# An antibody Fv on the helical face of toxin ParE1/3/4

The starting design is an antibody Fv whose loops lie across a mostly helical surface of toxin ParE1/3/4 from Azospirillaceae.

Target sequence: MAKVVFSPLAKEDLRQIWSYIYTENPKAADDLIDAVFHFAEKFADFPKLGRDLGDVTAGLRSFPVAKSYVVLHRVTGRVVQILRLVHGQRDFDAIFDGFKDQGPPIS

Starting design: VH: QVQLQQSGGGLVQPGGSMKIFCAASGFRFKRYSIDWVRQSPEKGLEWVAEIENMWDNYETYYAESVKGRFTITRDDSKSRMSLQMNSLRAEDTGIYYCSGQLFIVVYWGQGTTVTVSS VL: DIQLTQTPLSLPVSLGDQASISCRSSQSLLDEYGNQNLHWYLQKPGQSPKLLIYKVSDLISGVPDRFSGSGSGTDFTLKISSVEAEDLGVYFCSQRYDGLTFGGGTKLEIK

Predicted complex (target, then binder):
């Protein structure tokens, strides 16, 4: 069973997305947090869930969460690090291109 | 209705022990970072202890003035938290608040008075 | 640890006056994401503190727009454009960028 850790960037992503939703629908914002925790638990059991992006950077993966969001995570040994949470495919593509140029943030 | 209901407190002699409690309702307690903050005329609002949520593996942190004497705990299944206070000193006297925070959402309990006096 | 220094400690006003409260941090509260991590609380007599302004300028739901916040780095200001009786109490700045600390408070009271 792998250890799951949230990066500072992933927490800030979640805060921004949560805040965006919260102004219109507090219940939906809270449901998003619950969905993210649910998938973090799944990553602990199944660290290789989602799309393999190892051709960009070793261990990099992505996984859709709640209809419109994508989680980027990295598997290194027995640790799953949740790196980013983004809204929509366009936001994913912009961040993904950043990983191609510089790799995921270390922390 | 959102509520952080505090209980416990009262008068205790120096060197004594006391446990104070906070019970949550009306919100998803397990997602919140939890703090105890105390208030006195001499020091104003003073952070005492923190227990994180699942994101940070329920790590605990203590103010230097209480480290080794106080223990913060949470029980997410019952939406409750507590602060065990040992080796109490006169300077620990004050109103103790529990507080929960998730981003912009912050809740505070009503306060519980702890008086350490002989 | 981050020290927060508020001025003034006491602010006597007449209803309808503008009020201005300053908070200075011992170090910058700007994070790498561009957030200014300074918050304001109001504590009315006999009550627990209530969050009033989040991250410098974001008013909490239900807070009237006569309240505003500004500042960056180490210097921050809360303003009330026209003080009403319900605004009286003690104002605290607070930060959770590194630990949790509070300013010493500013008592807003009637002259």
């Amino acid at each position: 069973m792998a250890k799951v850790v949230f990066s500072p960037l992933a927490k800030e992503d979640l805060r921004q997305i949560w805040s965006y939703i919260y102004t219109e629908n507090p219940k939906a914002a809270d449901d998003l947090i619950d969905a993210v925790f649910h998938f973090a638990e799944k990553f602990a059991d199944f660290p290789k869930l989602g799309r393999d992006l190892g051709d960009v950077t070793a261990g990099l993966r992505s996984f859709p969460v709640a209809k419109s969001y994508v989680v980027l995570h990295r598997v290194t040994g027995r640790v799953v690090q949740i790196l980013r949470l983004v809204h929509g495919q366009r936001d994913f593509d912009a961040i993904f291109d950043g990983f191609k140029d510089q790799g995921p943030p270390i922390s | 209705q959102v509520q952080l209901q505090q209980s416990g407190g009262g008068l205790v002699q120096p060197g004594g022990s006391m446990k104070i409690f906070c019970a949550a309702s009306g919100f998803r307690f397990k997602r919140y970072s939890i703090d105890w903050v105390r208030q006195s005329p001499e020091k104003g609002l003073e952070w005492v202890a923190e227990i994180e949520n699942m994101w940070d593996n329920y790590e605990t942190y203590y103010a230097e003035s209480v480290k080794g004497r106080f223990t913060i705990t949470r029980d997410d299944s019952k939406s409750r938290m507590s602060l065990q206070m040992n080796s109490l000193r006169a300077e620990d006297t004050g109103i103790y608040y529990c507080s929960g925070q998730l981003f912009i959402v912050v809740y505070w309990g009503q306060g519980t008075t702890v008086t350490v006096s002989s | 640890d981050i020290q927060l220094t508020q001025t003034p400690l006491s602010l006597p006003v007449s209803l309808g006056d503008q009020a201005s409260i300053s908070c200075r941090s011992s170090q910058s509260l700007l994070d790498e994401y561009g957030n200014q991590n300074l918050h304001w609380y109001l504590q009315k007599p006999g009550q627990s503190p209530k969050l009033l302004i989040y991250k410098v300028s974001d008013l909490i739901s239900g807070v009237p727009d006569r309240f505003s916040g500004s500042g960056s780095g180490t210097d921050f200001t809360l303003k009330i454009s026209s003080v009403e009786a319900e605004d009286l109490g003690v104002y605290f700045c607070s930060q959770r960028y590194d630990g949790l600390t509070f300013g010493g408070g500013t008592k807003l009271e009637i002259k």

Binder residues carry the prefix VH or VL, and unprefixed residues belong to the target. Numbering runs sequentially along each chain, without an antibody numbering scheme. All structures and binding effects here are computed estimates that await experimental confirmation.

At the centre, VH Leu102, VH Phe103, VH Ile104 and VH Val105 of CDR-H3 cover a patch around Trp18. CDR-H2 sets VH Trp55 against Phe6, Lys11, Leu14 and Phe37, while CDR-H1 offers two arginines to the acidic stretch from Asp30 to Asp34. CDR-L1 meets Pro8, Leu9, Glu12 and Arg15. Each variant is built from and compared with the best design so far, called the reference.

## CDR-L1 and CDR-H1 on the flanks

VL Y33F removes the hydroxyl from a tyrosine that rests on Pro8, Leu9 and Glu12 and hydrogen-bonds to the Leu9 backbone. Checked in silico, it looks like an upgrade, and it becomes the reference. The phenylalanine keeps all three packing contacts without the hydrogen bond. The ring seems to be what matters, and the hydroxyl may not repay the cost of shedding its water.

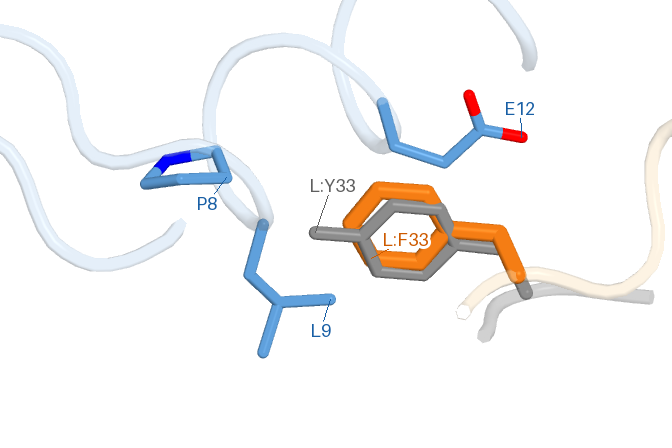
VL Y33F beside Pro8, Leu9 and Glu12, with the old side chain in gray, the new one in orange and target residues in blue. Each close-up shows one of several predicted models, with close polar atoms joined by dashes; the discussion ignores those that don't recur across predictions.

VL E32F replaces the neighbouring glutamate, which only grazes Pro8. This variant is predicted to be the weaker binder and is set aside. The phenylalanine finds no stable partner on the target, so the mutation probably trades a well-solvated charge for an exposed hydrophobic ring.

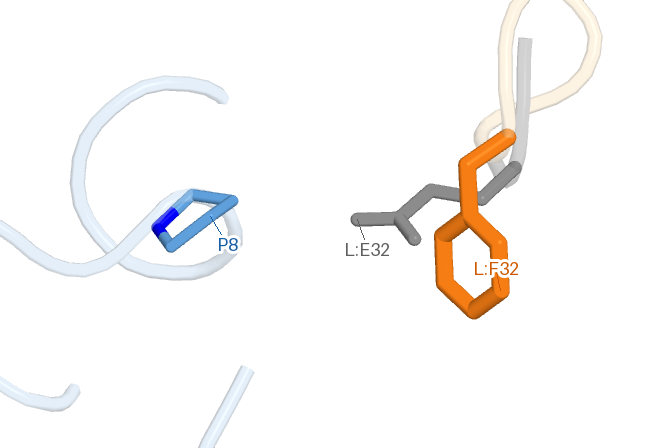
VL E32F near Pro8.

VH R28I replaces a CDR-H1 arginine that lies near Lys27, forms salt bridges with Asp31 and Asp34, and both leans on Asp30 and hydrogen-bonds to its backbone. The mutation is expected to weaken binding and is dropped. Isoleucine only brushes Asp34, and VH Val105 loses Tyr22. New contacts elsewhere, including a salt bridge from VH Lys30 to Glu41, apparently cannot replace the arginine's hold on the acidic stretch.

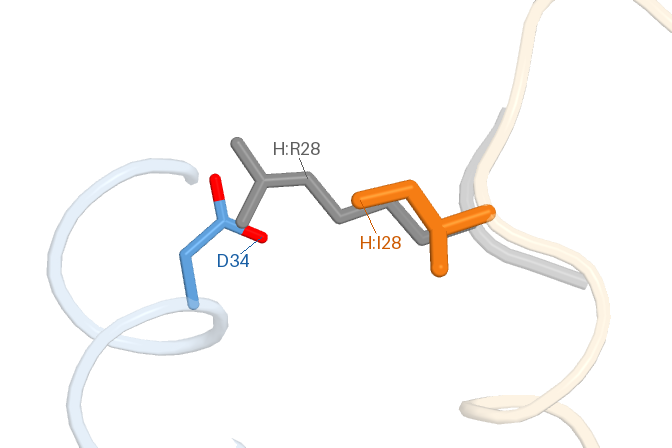
VH R28I near Asp34, with the old binder laid onto the new pose.

VL E32Q returns to the glutamate at the edge of Pro8, removing its charge while keeping its shape. Predicted affinity shows no real departure from the reference, which stands. Glutamine grazes Pro8 just as lightly. Loss of charge alone is therefore an unlikely explanation for the phenylalanine result, and the position seems to prefer a polar side chain.

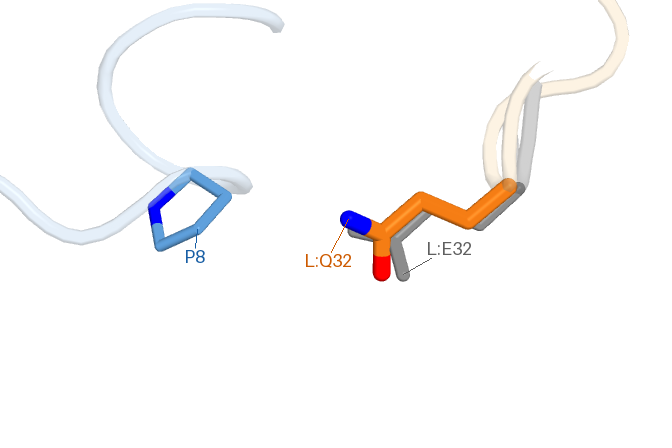
VL E32Q near Pro8.

## Around Trp18

VH V105A trims a CDR-H3 valine that lies against Trp18 and Tyr22. The modelled grip on the target tightens, and the mutation joins VL Y33F in the reference. Alanine still touches both rings, and its neighbours rearrange: VH Leu102 gains Trp18, while VH Ile104 moves from Trp18 to Ser19 and Tyr22. Farther away, VH Met54 loses Glu41. A smaller side chain plausibly lets the loop settle more comfortably against the helix.

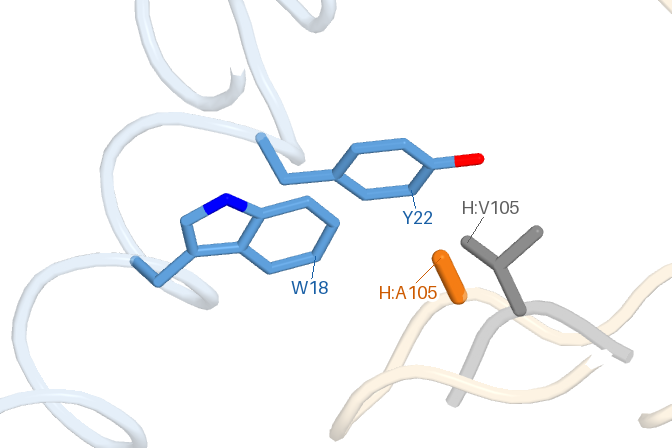
VH V105A against Trp18 and Tyr22.

VH Y32M replaces a CDR-H1 tyrosine that makes only glancing contact with Trp18 and Asp30. The computed bond with the target is far weaker than in the reference, so the tyrosine stays. Methionine makes no lasting contact, VH Arg28 loses its salt bridge to Asp31, and VH Ile104 regains Trp18. The tyrosine's own contacts hardly explain so large an effect. Its ring may brace the surrounding loops, a role that a tally of target contacts would miss.

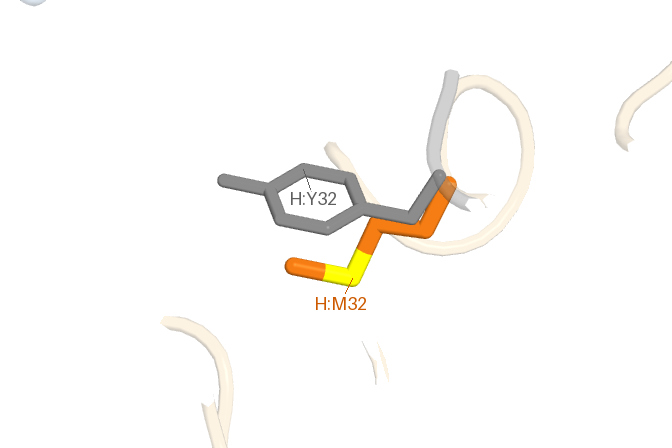
VH Y32M, with the old binder laid onto the new pose and no target residue close enough to draw.

## CDR-H2, CDR-H3 and CDR-L1 across the face

VH M54L puts a branched side chain in place of a CDR-H2 methionine that has no steady target contact in the current reference. In silico it looks like a wash and is not kept. Leucine finds no partner either. VH Trp55 loses Leu14 and VH Asp56 loses its salt bridge to Lys11, which suggests that neither contact is decisive here.

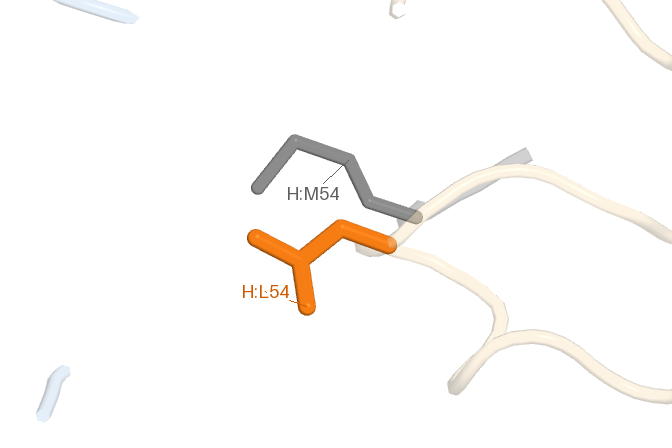
VH M54L, with no target residue close enough to draw.

VH L102H exchanges a leucine touching Trp18 and Ile33 for a more polar ring. The variant is predicted to be neither stronger nor weaker, and leucine remains. Histidine keeps Trp18 but gives up Ile33. Contact between the two rings may offset the lost aliphatic packing.

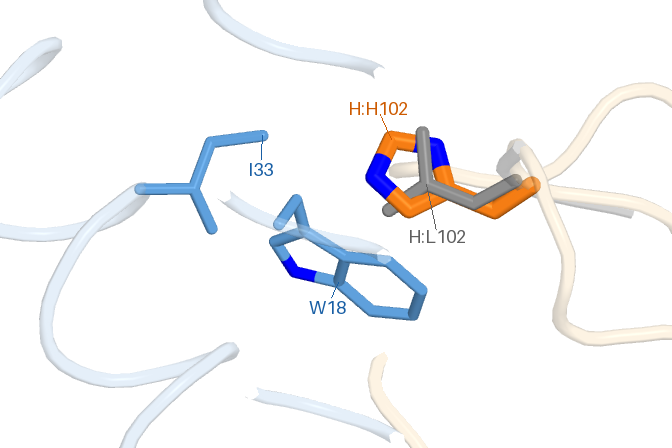
VH L102H with Trp18 and Ile33.

VL N35H alters a CDR-L1 asparagine that hydrogen-bonds to Glu12 and Arg15. It is expected to leave binding about as it is, and the reference is unchanged. Histidine bonds to the same two residues, while VH Arg28 adds a backbone hydrogen bond to Asp30 and VH Tyr32 settles against Trp18. Asparagine and histidine can each donate and accept hydrogen bonds, which probably makes them interchangeable here.

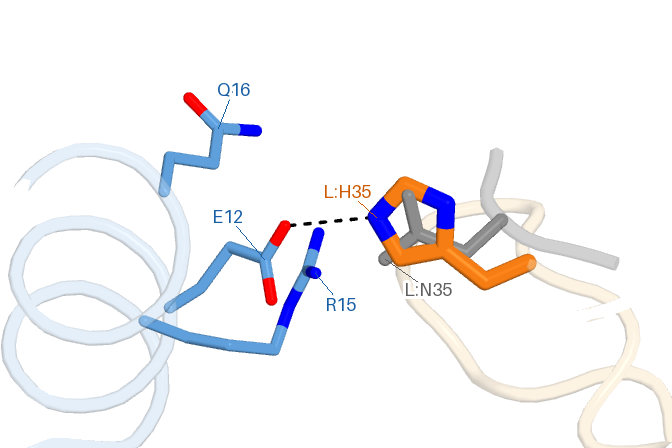
VL N35H with Glu12, Arg15 and Gln16.

VH W55M replaces the bulky CDR-H2 tryptophan, now lying against Phe6, Leu14, Ile33 and Phe37. Predicted affinity improves over the reference, and the mutation is carried forward. Methionine keeps Phe6 and Phe37, releases Leu14 and Ile33, and engages Lys11 through both packing and a backbone hydrogen bond. In CDR-H1, VH Arg31 gains a salt bridge to Glu41, and VH Arg28 gains a backbone hydrogen bond to Asp30 and packing against Asp34. A flexible thioether may fit the two phenylalanines more easily than a rigid indole, allowing nearby polar groups to pair up.

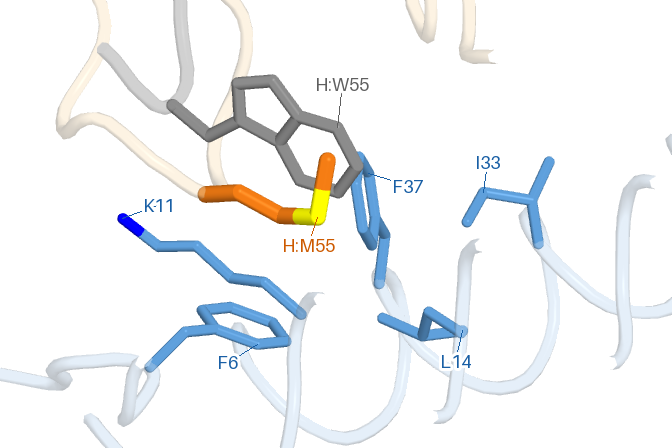
VH W55M among Phe6, Lys11, Leu14, Ile33 and Phe37.

VL Q36N shortens a CDR-L1 glutamine that has no persistent contact with the target. The modelled grip neither tightens nor loosens, and glutamine is retained. Asparagine also stays clear of the target, so this conservative change has little to act on.

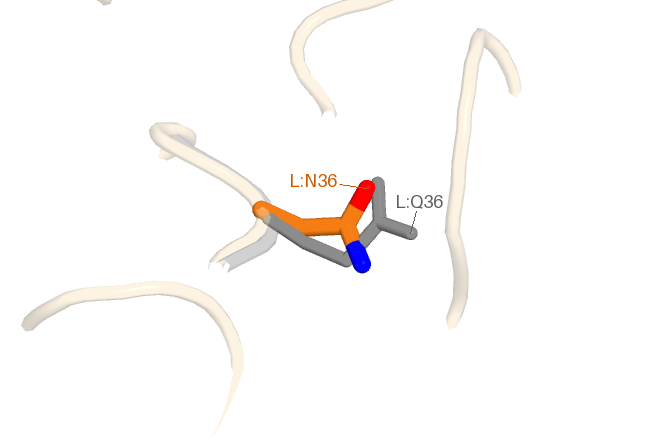
VL Q36N, with no target residue close enough to draw.

## CDR-H3 along Leu14 to Tyr22

VH F103Q puts an amide in place of the ring that covers Leu14, Arg15 and Trp18. Binding is computed to be far weaker than in the reference, and the variant is discarded. Glutamine still reaches Arg15 and Trp18 but loses Leu14, and VH Arg28 loses its hydrogen bonds with Asp30. New contacts from VH Lys30 to Glu41 and from VH Ile104 to Trp18 do not compensate. The phenylalanine probably anchors the loop, offering a broad nonpolar face that glutamine cannot supply.

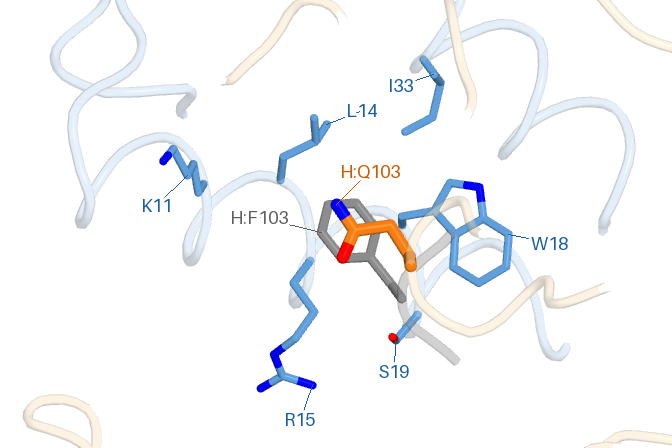
VH F103Q with Leu14, Arg15, Trp18 and neighbouring target residues.

VH I104L moves the branch point of a side chain resting on Ser19 and Tyr22. The in silico comparison looks even, so isoleucine stays. Leucine keeps both contacts and adds Trp18, but hydrogen bonds are lost from VH Tyr32 and the VH Arg28 backbone to Asp30, and from the VH Met55 backbone to Lys11. These changes may cancel, or each may simply be small.

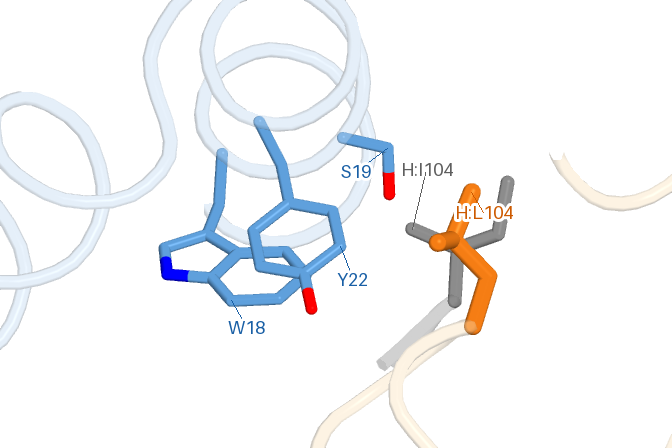
VH I104L against Trp18, Ser19 and Tyr22.

VH Y107R replaces a tyrosine at the end of CDR-H3 that hydrogen-bonds to Tyr22. The variant is predicted to bind about as well as the reference and is not adopted. Arginine preserves the bond to Tyr22, while the same hydrogen bonds to Asp30 and Lys11 lapse as with VH I104L. A hydrogen-bonding group seems sufficient here, with or without a ring.

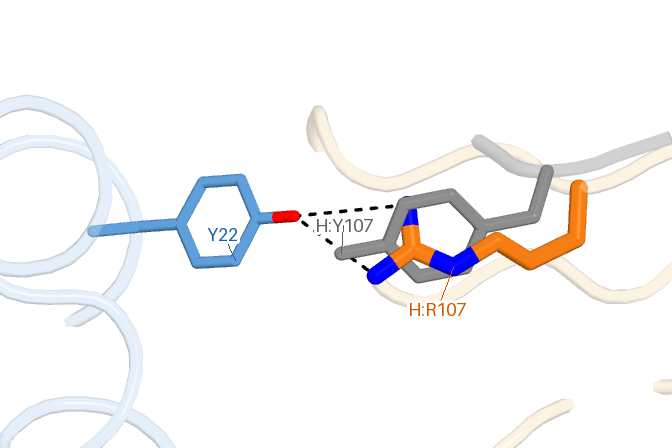
VH Y107R beside Tyr22.

## The outer edge of CDR-H2

VH Y58H gives a smaller ring to a position where tyrosine just skims Glu41. Binding is expected to stay much the same, and the reference stands. Histidine has no steady contact, so the tyrosine's light touch probably contributes little.

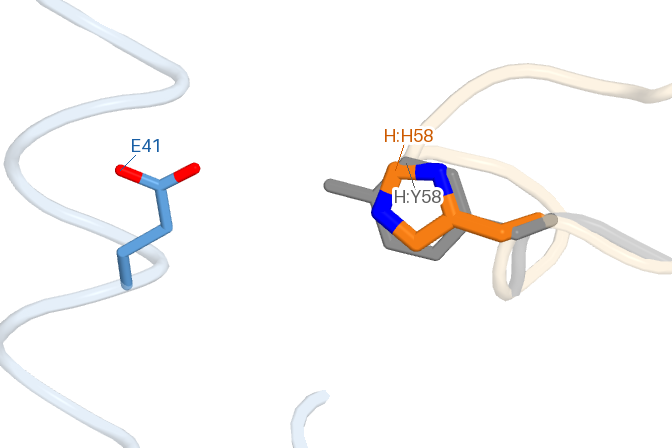
VH Y58H near Glu41.

VH N57L makes a hydrophobic residue of an asparagine that has no regular partner on the target. Predicted affinity stays level with the reference, and asparagine is kept. Leucine does gain a contact with Lys3, but leaning on a flexible lysine at the rim probably buries too little surface to matter.

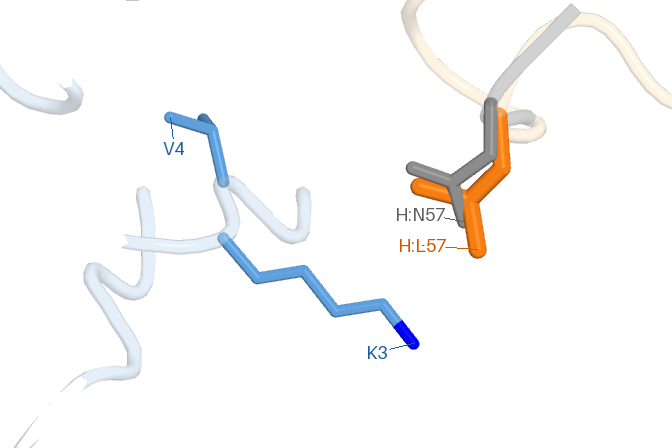
VH N57L near Lys3 and Val4.

## Around Asp30 and Asp34

VH R31N shortens and neutralizes an arginine that lies along Ile33, Asp34 and Phe37 and forms salt bridges with Asp34 and Glu41. The modelled grip is essentially unchanged, and arginine remains. Asparagine keeps Ile33 and Phe37 and hydrogen-bonds to Asp34. VH Lys30 now forms a salt bridge with Asp34, although VH Arg28 and VH Tyr32 each lose a hydrogen bond to Asp30. The neighbouring lysine may be covering for the missing charge.

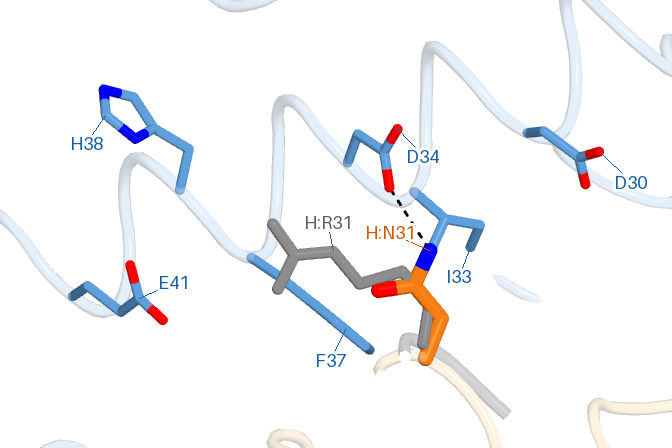
VH R31N with Asp30, Ile33, Asp34, Phe37, His38 and Glu41.

VH A105Y places a large ring where alanine touches Trp18 and Tyr22. The predicted bond with the target is weaker than in the reference, so alanine stays. Tyrosine keeps both contacts and reaches Asp30 with a hydrogen bond, and other residues gain contacts with Trp18, Ile33 and Glu41. However, VH Arg28 loses its hydrogen bonds with Asp30, perhaps because the tyrosine competes for that residue. Alanine outperforms both valine and tyrosine in these models, which suggests that space at this position is limited.

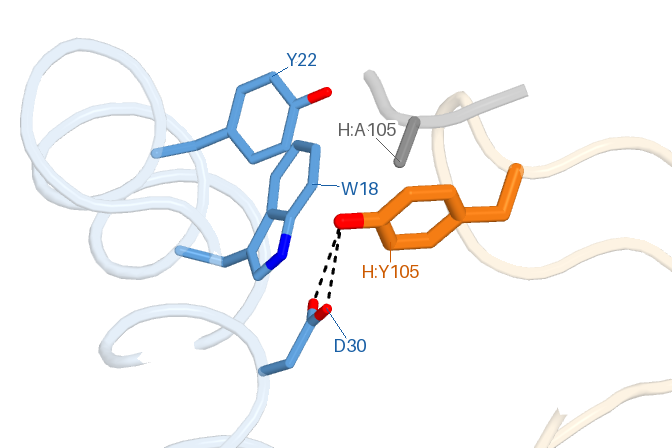
VH A105Y with Trp18, Tyr22 and Asp30.

## The interface as a whole

The best design combines VL Y33F with VH W55M/V105A. It is predicted to bind far better than the starting design, and its interface is modelled with confidence.

Final design: VH: QVQLQQSGGGLVQPGGSMKIFCAASGFRFKRYSIDWVRQSPEKGLEWVAEIENMMDNYETYYAESVKGRFTITRDDSKSRMSLQMNSLRAEDTGIYYCSGQLFIAVYWGQGTTVTVSS VL: DIQLTQTPLSLPVSLGDQASISCRSSQSLLDEFGNQNLHWYLQKPGQSPKLLIYKVSDLISGVPDRFSGSGSGTDFTLKISSVEAEDLGVYFCSQRYDGLTFGGGTKLEIK

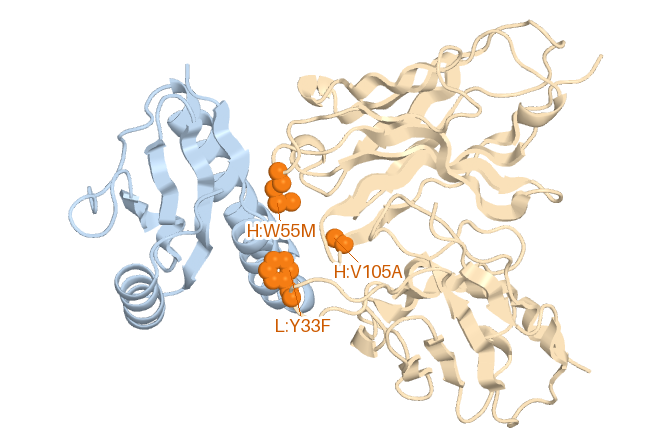
The final complex, with the target in pale blue, the binder in pale orange and the side chains of VL Y33F and VH W55M/V105A as orange spheres.

The predictions favor a nonpolar centre of well-matched size. VH 103 wants an aromatic ring over Leu14, Arg15 and Trp18, and VH 105 a small side chain against Trp18 and Tyr22. Beside them, either isoleucine or leucine serves at VH 104. Flexible methionine suits VH 55 against Phe6 and Phe37, and a plain phenyl ring suits VL 33 over Pro8 and Leu9. All three retained mutations make a side chain smaller while preserving its main nonpolar contacts.

Around that centre, the models favor arginine at VH 28 facing Asp30, Asp31 and Asp34, with tyrosine at VH 32, which hydrogen-bonds to Asp30 in the final complex. VL 35, VH 31 and VH 107 each accept an alternative that maintains a polar link to the target.

The changes to avoid, by these predictions, are an amide at VH 103, loss of the ring at VH 32, a short hydrophobic residue at VH 28, bulk at VH 105 and an exposed aromatic at VL 32. The mutations tried at VH 54, VH 57, VH 58 and VL 36 bring no predicted gain, even where they add a contact.